# An antibody Fv against a Chloroflexota Hsp20 protein

The binder covers a patch of strands and adjoining loops on an Hsp20/alpha crystallin family protein from Chloroflexota, possibly one domain of a longer chain. The surface mixes hydrophobic and charged side chains. All structures and outcomes here are computed predictions of the interface, not measurements.

Target: MIRSTRTHRPPTDVIELADKILVLVEIAGMQTEDLNISLHEKRLTISGRRKKPEHHQAAYHQLEIGFGDFKVELDLPWTIEKDDVTATYEAGLLAVELPRKTSRTIPIVDVSGDA

Starting Fv: VH: EVQLVESGGGLVQPGGSLRLSCAASGFTGRVQEYHWVRQAPGKGLEWVAYILSYGNYIYYADSVKGRFTISADTSKNTAYLQMNSLRAEDTAVYYCARHNLGSLGSGLGLPYWGQGTLVTVSS VL: DIQMTQSPSSLSASVGDRVTITCRASQSIDYYLAWYQQKPGKAPKLLIYSDDKLASGVPSRFSGSRSGTDFTLTISSLQPEDFATYYCQQVGLDYLWTFGQGTKVEIK

In silico complex, binder last:
Amino acid sequence: MIRSTRTHRPPTDVIELADKILVLVEIAGMQTEDLNISLHEKRLTISGRRKKPEHHQAAYHQLEIGFGDFKVELDLPWTIEKDDVTATYEAGLLAVELPRKTSRTIPIVDVSGDA
Amino acid sequence: EVQLVESGGGLVQPGGSLRLSCAASGFTGRVQEYHWVRQAPGKGLEWVAYILSYGNYIYYADSVKGRFTISADTSKNTAYLQMNSLRAEDTAVYYCARHNLGSLGSGLGLPYWGQGTLVTVSS
Amino acid sequence: DIQMTQSPSSLSASVGDRVTITCRASQSIDYYLAWYQQKPGKAPKLLIYSDDKLASGVPSRFSGSRSGTDFTLTISSLQPEDFATYYCQQVGLDYLWTFGQGTKVEIK
Repeated sequence: MIRSTRTHRPPTDVIELADKILVLVEIAGMQTEDLNISLHEKRLTISGRRKKPEHHQAAYHQLEIGFGDFKVELDLPWTIEKDDVTATYEAGLLAVELPRKTSRTIPIVDVSGDA
Repeated sequence: EVQLVESGGGLVQPGGSLRLSCAASGFTGRVQEYHWVRQAPGKGLEWVAYILSYGNYIYYADSVKGRFTISADTSKNTAYLQMNSLRAEDTAVYYCARHNLGSLGSGLGLPYWGQGTLVTVSS
Repeated sequence: DIQMTQSPSSLSASVGDRVTITCRASQSIDYYLAWYQQKPGKAPKLLIYSDDKLASGVPSRFSGSRSGTDFTLTISSLQPEDFATYYCQQVGLDYLWTFGQGTKVEIK
């Protein structure tokens, strides 16, 4: 029996836009429940497991689809609150939107004298 | 190797129309993006338009809104700039440019430029 | 609306001089700034991206820096091939891409 433990990295586009980072992962044959998106400090991790279909009495002529565990890891240029992240999955394309954090100083409320 | 080639420039009368093309080759990735940047003779650079082939990211400089339309045909790796109601001040060399989409942290810099195509709007 | 004011509009310098070009944003911005070099009849060439990072193949005599709304391109020792026009460029959250007016660096 041949064992495979490979973790696949699906085709991934990372697009820096004016107001966000857009991460597009080409990963067909998933349900949203099988996709995991986690954010720890500046590390974005997209992972999941694509199950191999069972085909009894099949003859295989070309096998190129990567099944099993997959992972995409990205280091972000800023910290993002997870409530600001949006993700959609449609037609085999996972789209993760990560807002560009402004470095503009938030108006300072004087908390020392009145708080 | 990576290349951008503009075409379609020429002489046109005011009020006329012209369509520019930008043929891209050697780029990878599913999503394509294009800028048009123009430069009037003896003048500085002016950004004109932007398109991303994913979503509805299409933007124009105020100077061209309503007259110019950017589009892309991803199957042909080609962007277009349809220029209508042309004015003398639209006379410029028009450049096509692209970001490096495969590199996070590129800071929206434009490392890839074409050679430019000249548009002259004159009676 | 963010405007980029580039100064000086032109300068004369000799080979070996230290040259400094400034772009000032009209308001505080959170965007990265890029610098370009352009020679007559040629397309612009990216020099600096993300405020201070050298583009591939650009000599280390070029450097960029940021202090608040002021952005600076420095050429530490001007070379004959550096006589050109230099532009800064940034983008706003409303997707308005803005170039500075340019700085022409001429041989003295």

Residues are numbered sequentially along each chain, not by an antibody convention. Binder residues are marked heavy-chain or light-chain. Each variant is compared with the reference, the best design so far.

## The heavy-chain loops along the target's strands

The first variant pairs heavy-chain G29S and L104M. The glycine grazes target D13, and the leucine rests against target V14, I21 and P77. With both in place, predicted binding falls. Serine adds no contact, methionine loses target I21, and heavy-chain G105 loses its backbone hydrogen bond to target E16. Methionine may fit this hydrophobic patch less well, but the substitutions are not separated.

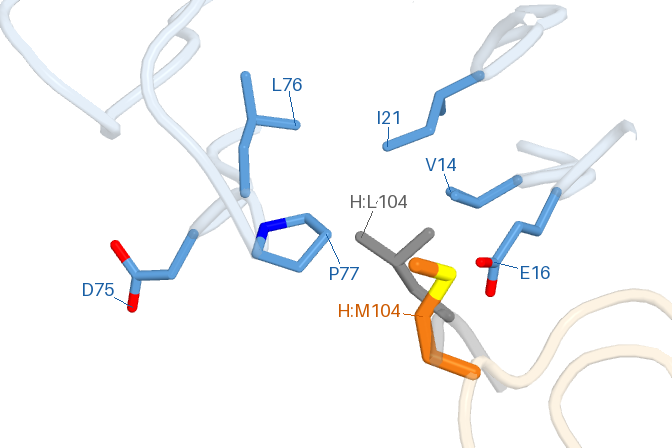
Heavy-chain L104M near target V14, I21 and P77, with the old side chain gray, the new one orange and target residues blue. Dashes in these pictures mark polar contacts in a single prediction; a bond that most other predictions lack is treated as absent in the text.

Heavy-chain G29R and G107S come next, replacing the glycine beside target D13 and one whose backbone hydrogen-bonds to target E16. Carrying them, the binder is predicted to attach more firmly, and this becomes the reference. The pose shifts: the arginine lies against target P11 and forms a salt bridge with D13, while the serine only brushes V14. Heavy-chain R30 trades its salt bridge with target E26 for a backbone hydrogen bond. The new charge pair plausibly helps, though either substitution could contribute.

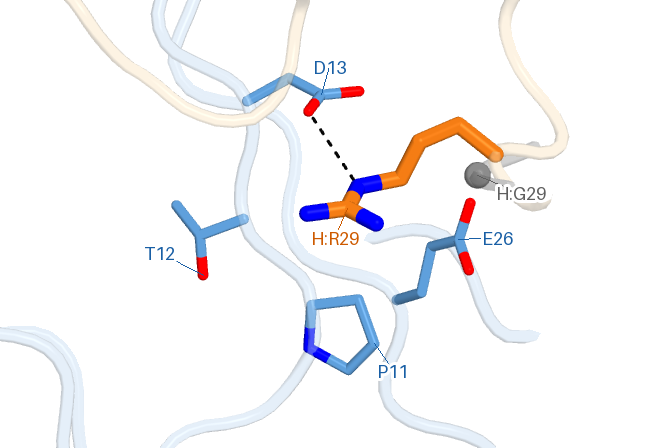
Heavy-chain G29R near target P11, D13 and E26, with the old binder laid onto the new pose.

Heavy-chain Y57I removes a tyrosine that lies against target L17 and K20 and hydrogen-bonds to the lysine. Here, modelled binding suffers greatly. No reliable pose emerges, perhaps because isoleucine has neither the ring's broad face nor its hydroxyl.

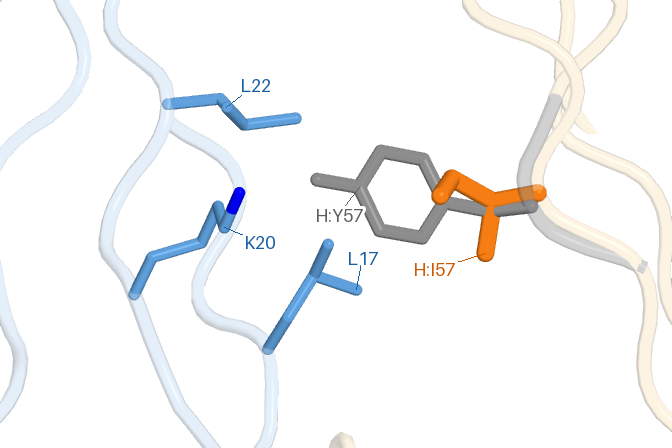
Heavy-chain Y57I near target L17, K20 and L22, with the variant laid onto the earlier pose.

Heavy-chain R29N replaces the arginine touching target P11 and D13. With asparagine in place, predicted binding falls. The shorter, neutral side chain holds no lasting contact. As the only substitution, it suggests that arginine's reach and charge matter here.

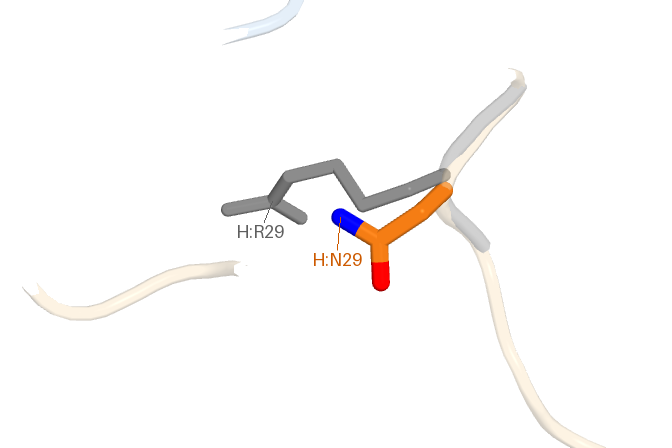
Heavy-chain R29N, with the old binder laid onto the new pose and no target residue close enough to draw.

Heavy-chain T28N and R29Q change a threonine that skims target E26 and the same salt-bridging arginine. Carrying both, the binder is expected to attach far less firmly. The asparagine finds no steady partner and the glutamine only grazes target D13. Lost charge again fits, although T28N may share the cost.

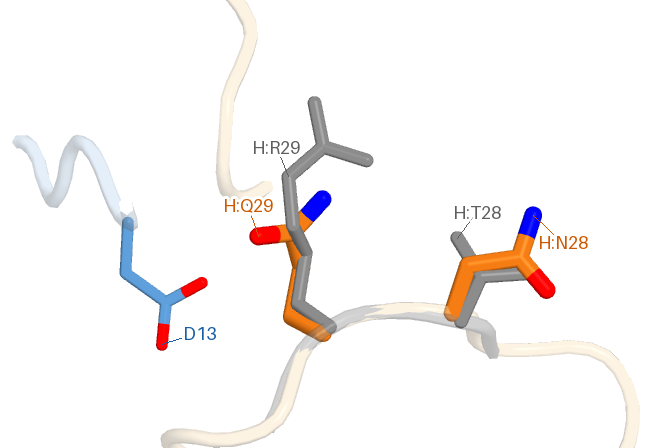
Heavy-chain R29Q and T28N, with target D13 drawn and the old binder laid onto the new pose.

## Light-chain CDR1 and the heavy-chain contacts

Light-chain Y31D replaces a tyrosine with no steady target contact in the reference. Modelled binding improves, and the substitution is carried forward. The aspartate makes no lasting contact either, but neighbouring light-chain Y32 now lies against target R100 and hydrogen-bonds to it. The benefit seems indirect, perhaps from local rearrangement or negative charge near a basic region.

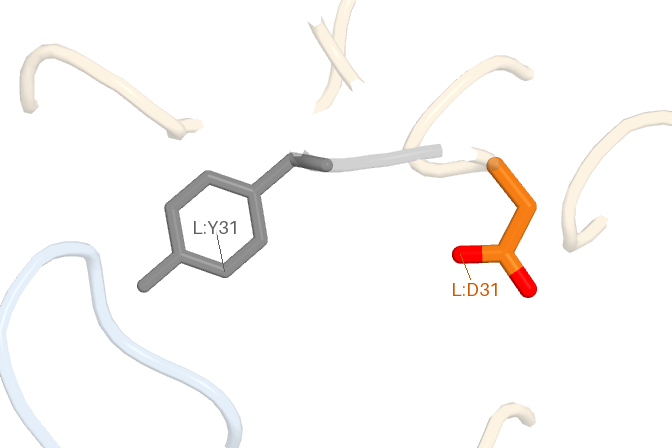
Light-chain Y31D, with the old binder laid onto the new pose and no target residue near enough to show.

Heavy-chain R30F and S107N are tried together. The arginine contacts target E26 and hydrogen-bonds to the A91 backbone; the serine, in this reference, hydrogen-bonds to the target E16 backbone. With the pair in place, predicted binding falls sharply. The model cannot place the binder confidently. Phenylalanine has no side-chain hydrogen-bond donor and asparagine may crowd the backbone, so either could be responsible.

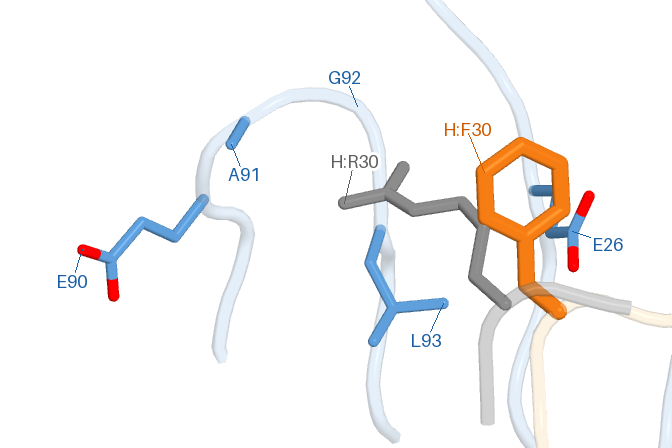
Heavy-chain R30F near target E26, A91 and L93, with the variant laid onto the earlier pose.

Heavy-chain Y54L and G102A alter a tyrosine that covers target L22, L24 and A95 and hydrogen-bonds to E97, and a glycine that skims target R9 and T12. Carrying these, the binder is predicted to attach much less firmly. Its pose becomes uncertain. Leucine cannot supply that hydrogen bond, though alanine might also restrict the CDR3 loop.

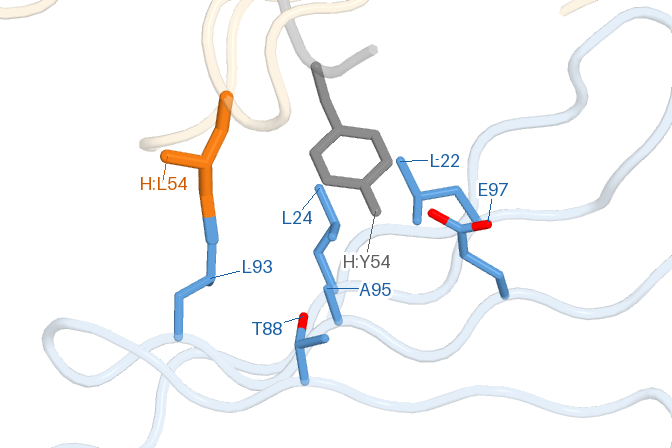
Heavy-chain Y54L near target L22, L24, A95 and E97.

## The CDR3 loops and their neighbours

Heavy-chain S103E changes a serine in glancing contact with target V14. Computed binding is essentially unaffected, and the reference stays. Glutamate touches the valine just as lightly, suggesting an exposed position.

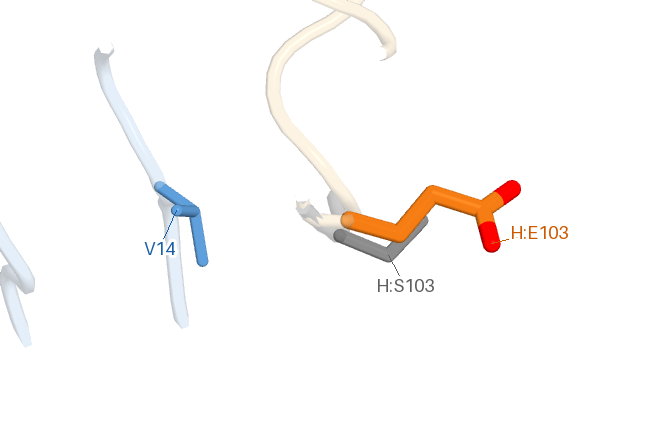
Heavy-chain S103E beside target V14.

Heavy-chain G109S, at a glycine without steady target contact, accompanies light-chain D94N, at an aspartate grazing target A18. With both in place, predicted binding falls steeply. Local contacts hardly change, but heavy-chain R29 loses its hold on target P11, T12 and D13. Altered loop geometry might be the cause; the contacts do not show which substitution matters.

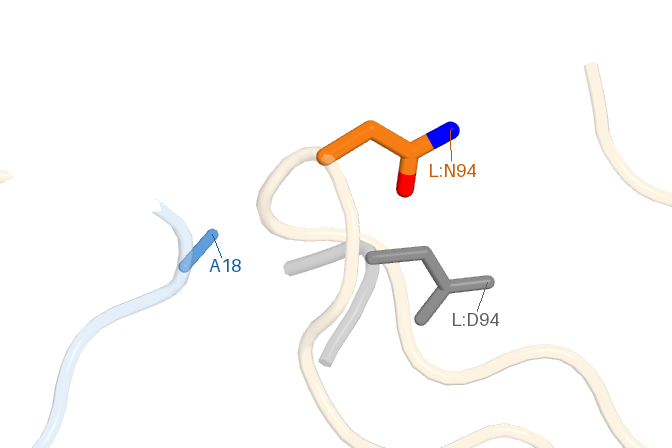
Light-chain D94N beside target A18.

Light-chain Y32V and L93S replace a tyrosine hydrogen-bonded to target E16 and R100, and a leucine brushing target A18. Carrying them, the binder is expected to attach far less firmly. Valine makes no steady contact, serine only skims target A18 and D19, and light-chain R66 ends up near the like-charged target R104. Losing the tyrosine's bonds is a plausible cause, though it is not isolated.

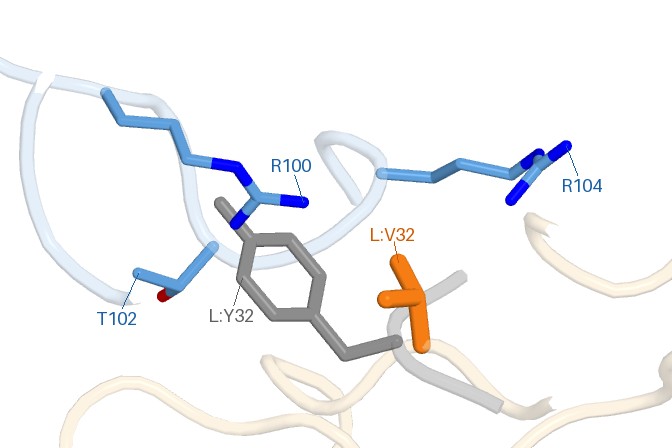
Light-chain Y32V near target R100, T102 and R104, with the old binder laid onto the new pose.

Heavy-chain S103K revisits the serine beside target V14. Modelled binding is about the same, so the reference is unchanged. Lysine also just grazes the valine. Tolerance of either charge suggests that this side chain contributes little.

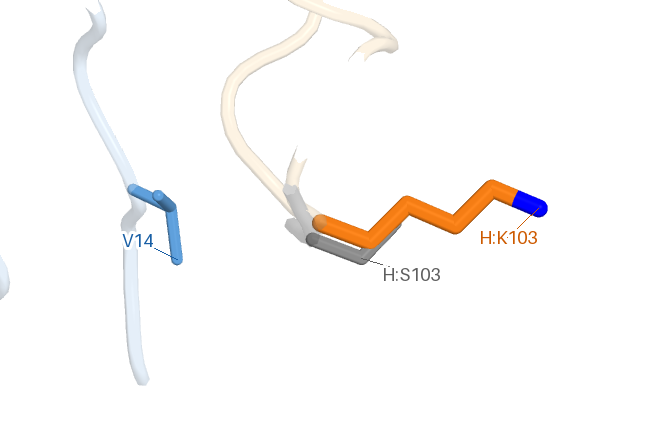
Heavy-chain S103K beside target V14.

Heavy-chain H99S replaces a histidine with no lasting target contact. With serine in place, predicted binding falls. Serine makes no steady contact either, leaving the loss unexplained, though the histidine may support the loop from within.

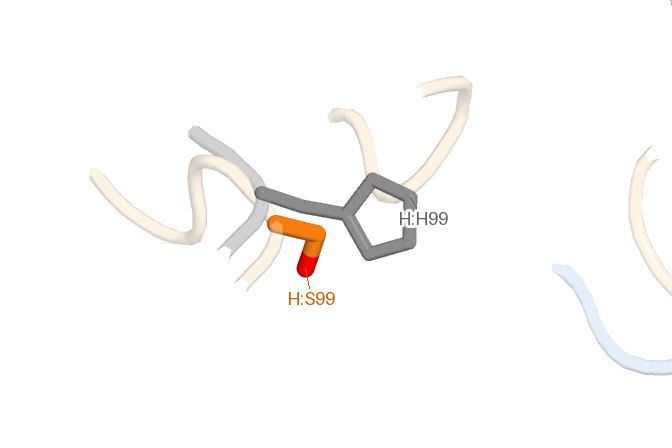
Heavy-chain H99S, with no target residue close enough to draw.

Light-chain L93K changes the leucine that brushes target A18. Carrying it, the binder is predicted to attach more firmly, and it becomes the reference. The lysine sits near target R100, a normally unfavourable pairing that does not explain the gain. The benefit may come through light-chain Y32, which exchanges its hydrogen bond to target E16 for one to the L17 backbone and now rests against both residues.

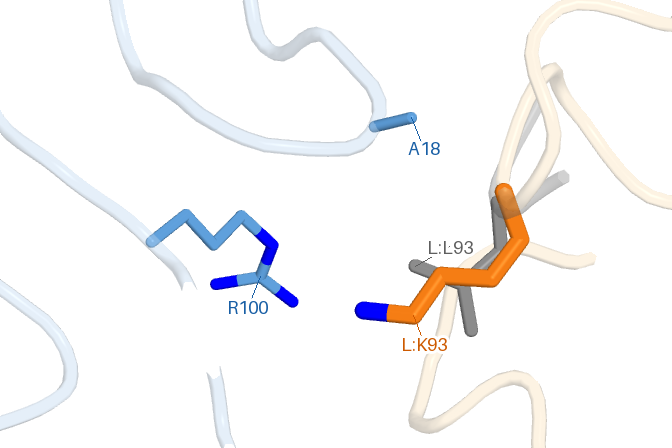
Light-chain L93K near target A18 and R100.

## The heavy-chain face over the target's strands

Heavy-chain L101V shortens a leucine that lies against target D13 and I15 and forms a backbone-to-backbone hydrogen bond with V14. Here, modelled binding suffers badly. Valine keeps no steady contact, and light-chain D30 loses a salt bridge with target R100. A shorter side chain, branched next to the backbone, probably cannot seat the loop against the strand.

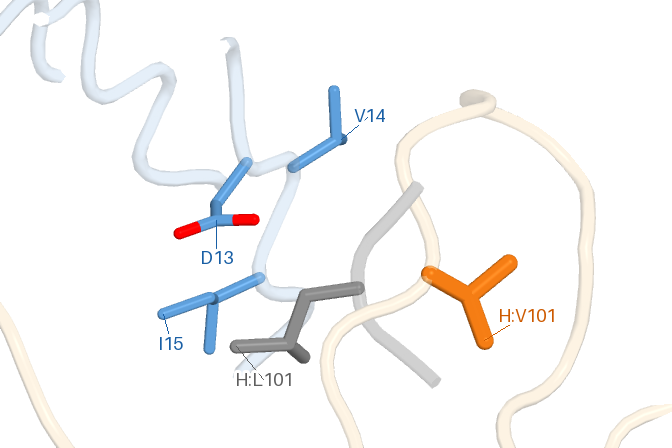
Heavy-chain L101V beside target D13, V14 and I15.

Heavy-chain Y57R returns to the tyrosine on target L17 and K20. With arginine in place, predicted binding falls sharply. No dependable pose is found. Like isoleucine, arginine lacks the aromatic ring and hydroxyl, and it may also repel the lysine.

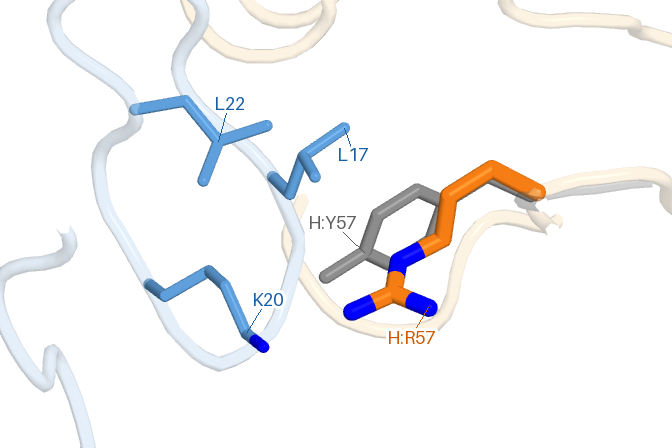
Heavy-chain Y57R near target L17, K20 and L22, with the variant laid onto the earlier pose.

Heavy-chain R29G and L104I replace the arginine on target P11 and D13 and the leucine on target V14, E16 and I21. Carrying both, the binder is expected to attach far less firmly. The pose is again uncertain. Glycine cannot make the salt bridge and isoleucine may fit the patch poorly, but their shares are unknown.

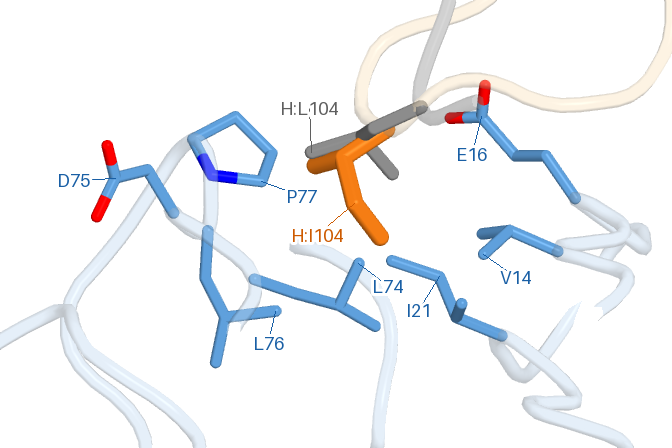
Heavy-chain L104I near target V14, E16, I21 and P77.

## The whole interface

The best design carries heavy-chain G29R and G107S with light-chain Y31D and L93K. Its predicted binding is far better than the starting design's, and its interface is modelled with confidence.

Final Fv: VH: EVQLVESGGGLVQPGGSLRLSCAASGFTRRVQEYHWVRQAPGKGLEWVAYILSYGNYIYYADSVKGRFTISADTSKNTAYLQMNSLRAEDTAVYYCARHNLGSLGSSLGLPYWGQGTLVTVSS VL: DIQMTQSPSSLSASVGDRVTITCRASQSIDDYLAWYQQKPGKAPKLLIYSDDKLASGVPSRFSGSRSGTDFTLTISSLQPEDFATYYCQQVGKDYLWTFGQGTKVEIK

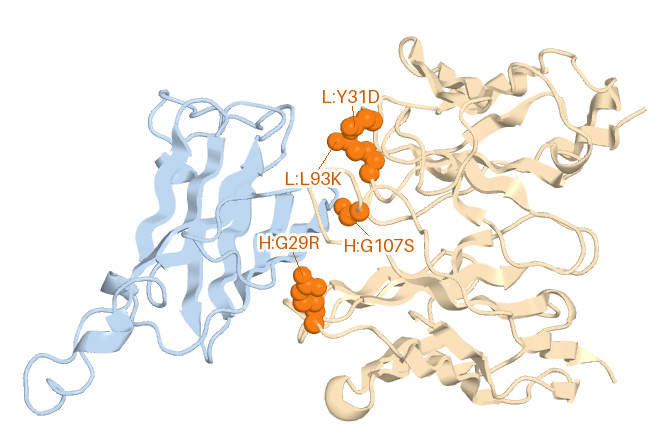
The final complex, with the target pale blue, the binder pale orange and side chains that differ from the start as orange spheres.

The predictions favor a binder that follows the target strand from D13 to E16, with arginine at heavy-chain 29 pairing with D13 and leucine at heavy-chain 101 lying against I15. Tyrosine at heavy-chain 57 suits target L17 and K20. Light-chain D31 and K93 are favored, apparently indirectly, and heavy-chain H99 is worth keeping, while heavy-chain 103 accepts either charge.

Changed only in pairs, and so less certainly needed, are heavy-chain R30 by target E26 and A91, heavy-chain Y54 over target L22, L24 and E97, heavy-chain L104 on target V14 and I21, and light-chain Y32 against target R100. Overall, the predictions argue against neutral replacements for heavy-chain R29, shortening heavy-chain L101, or giving up tyrosines that provide both packing and a hydrogen bond.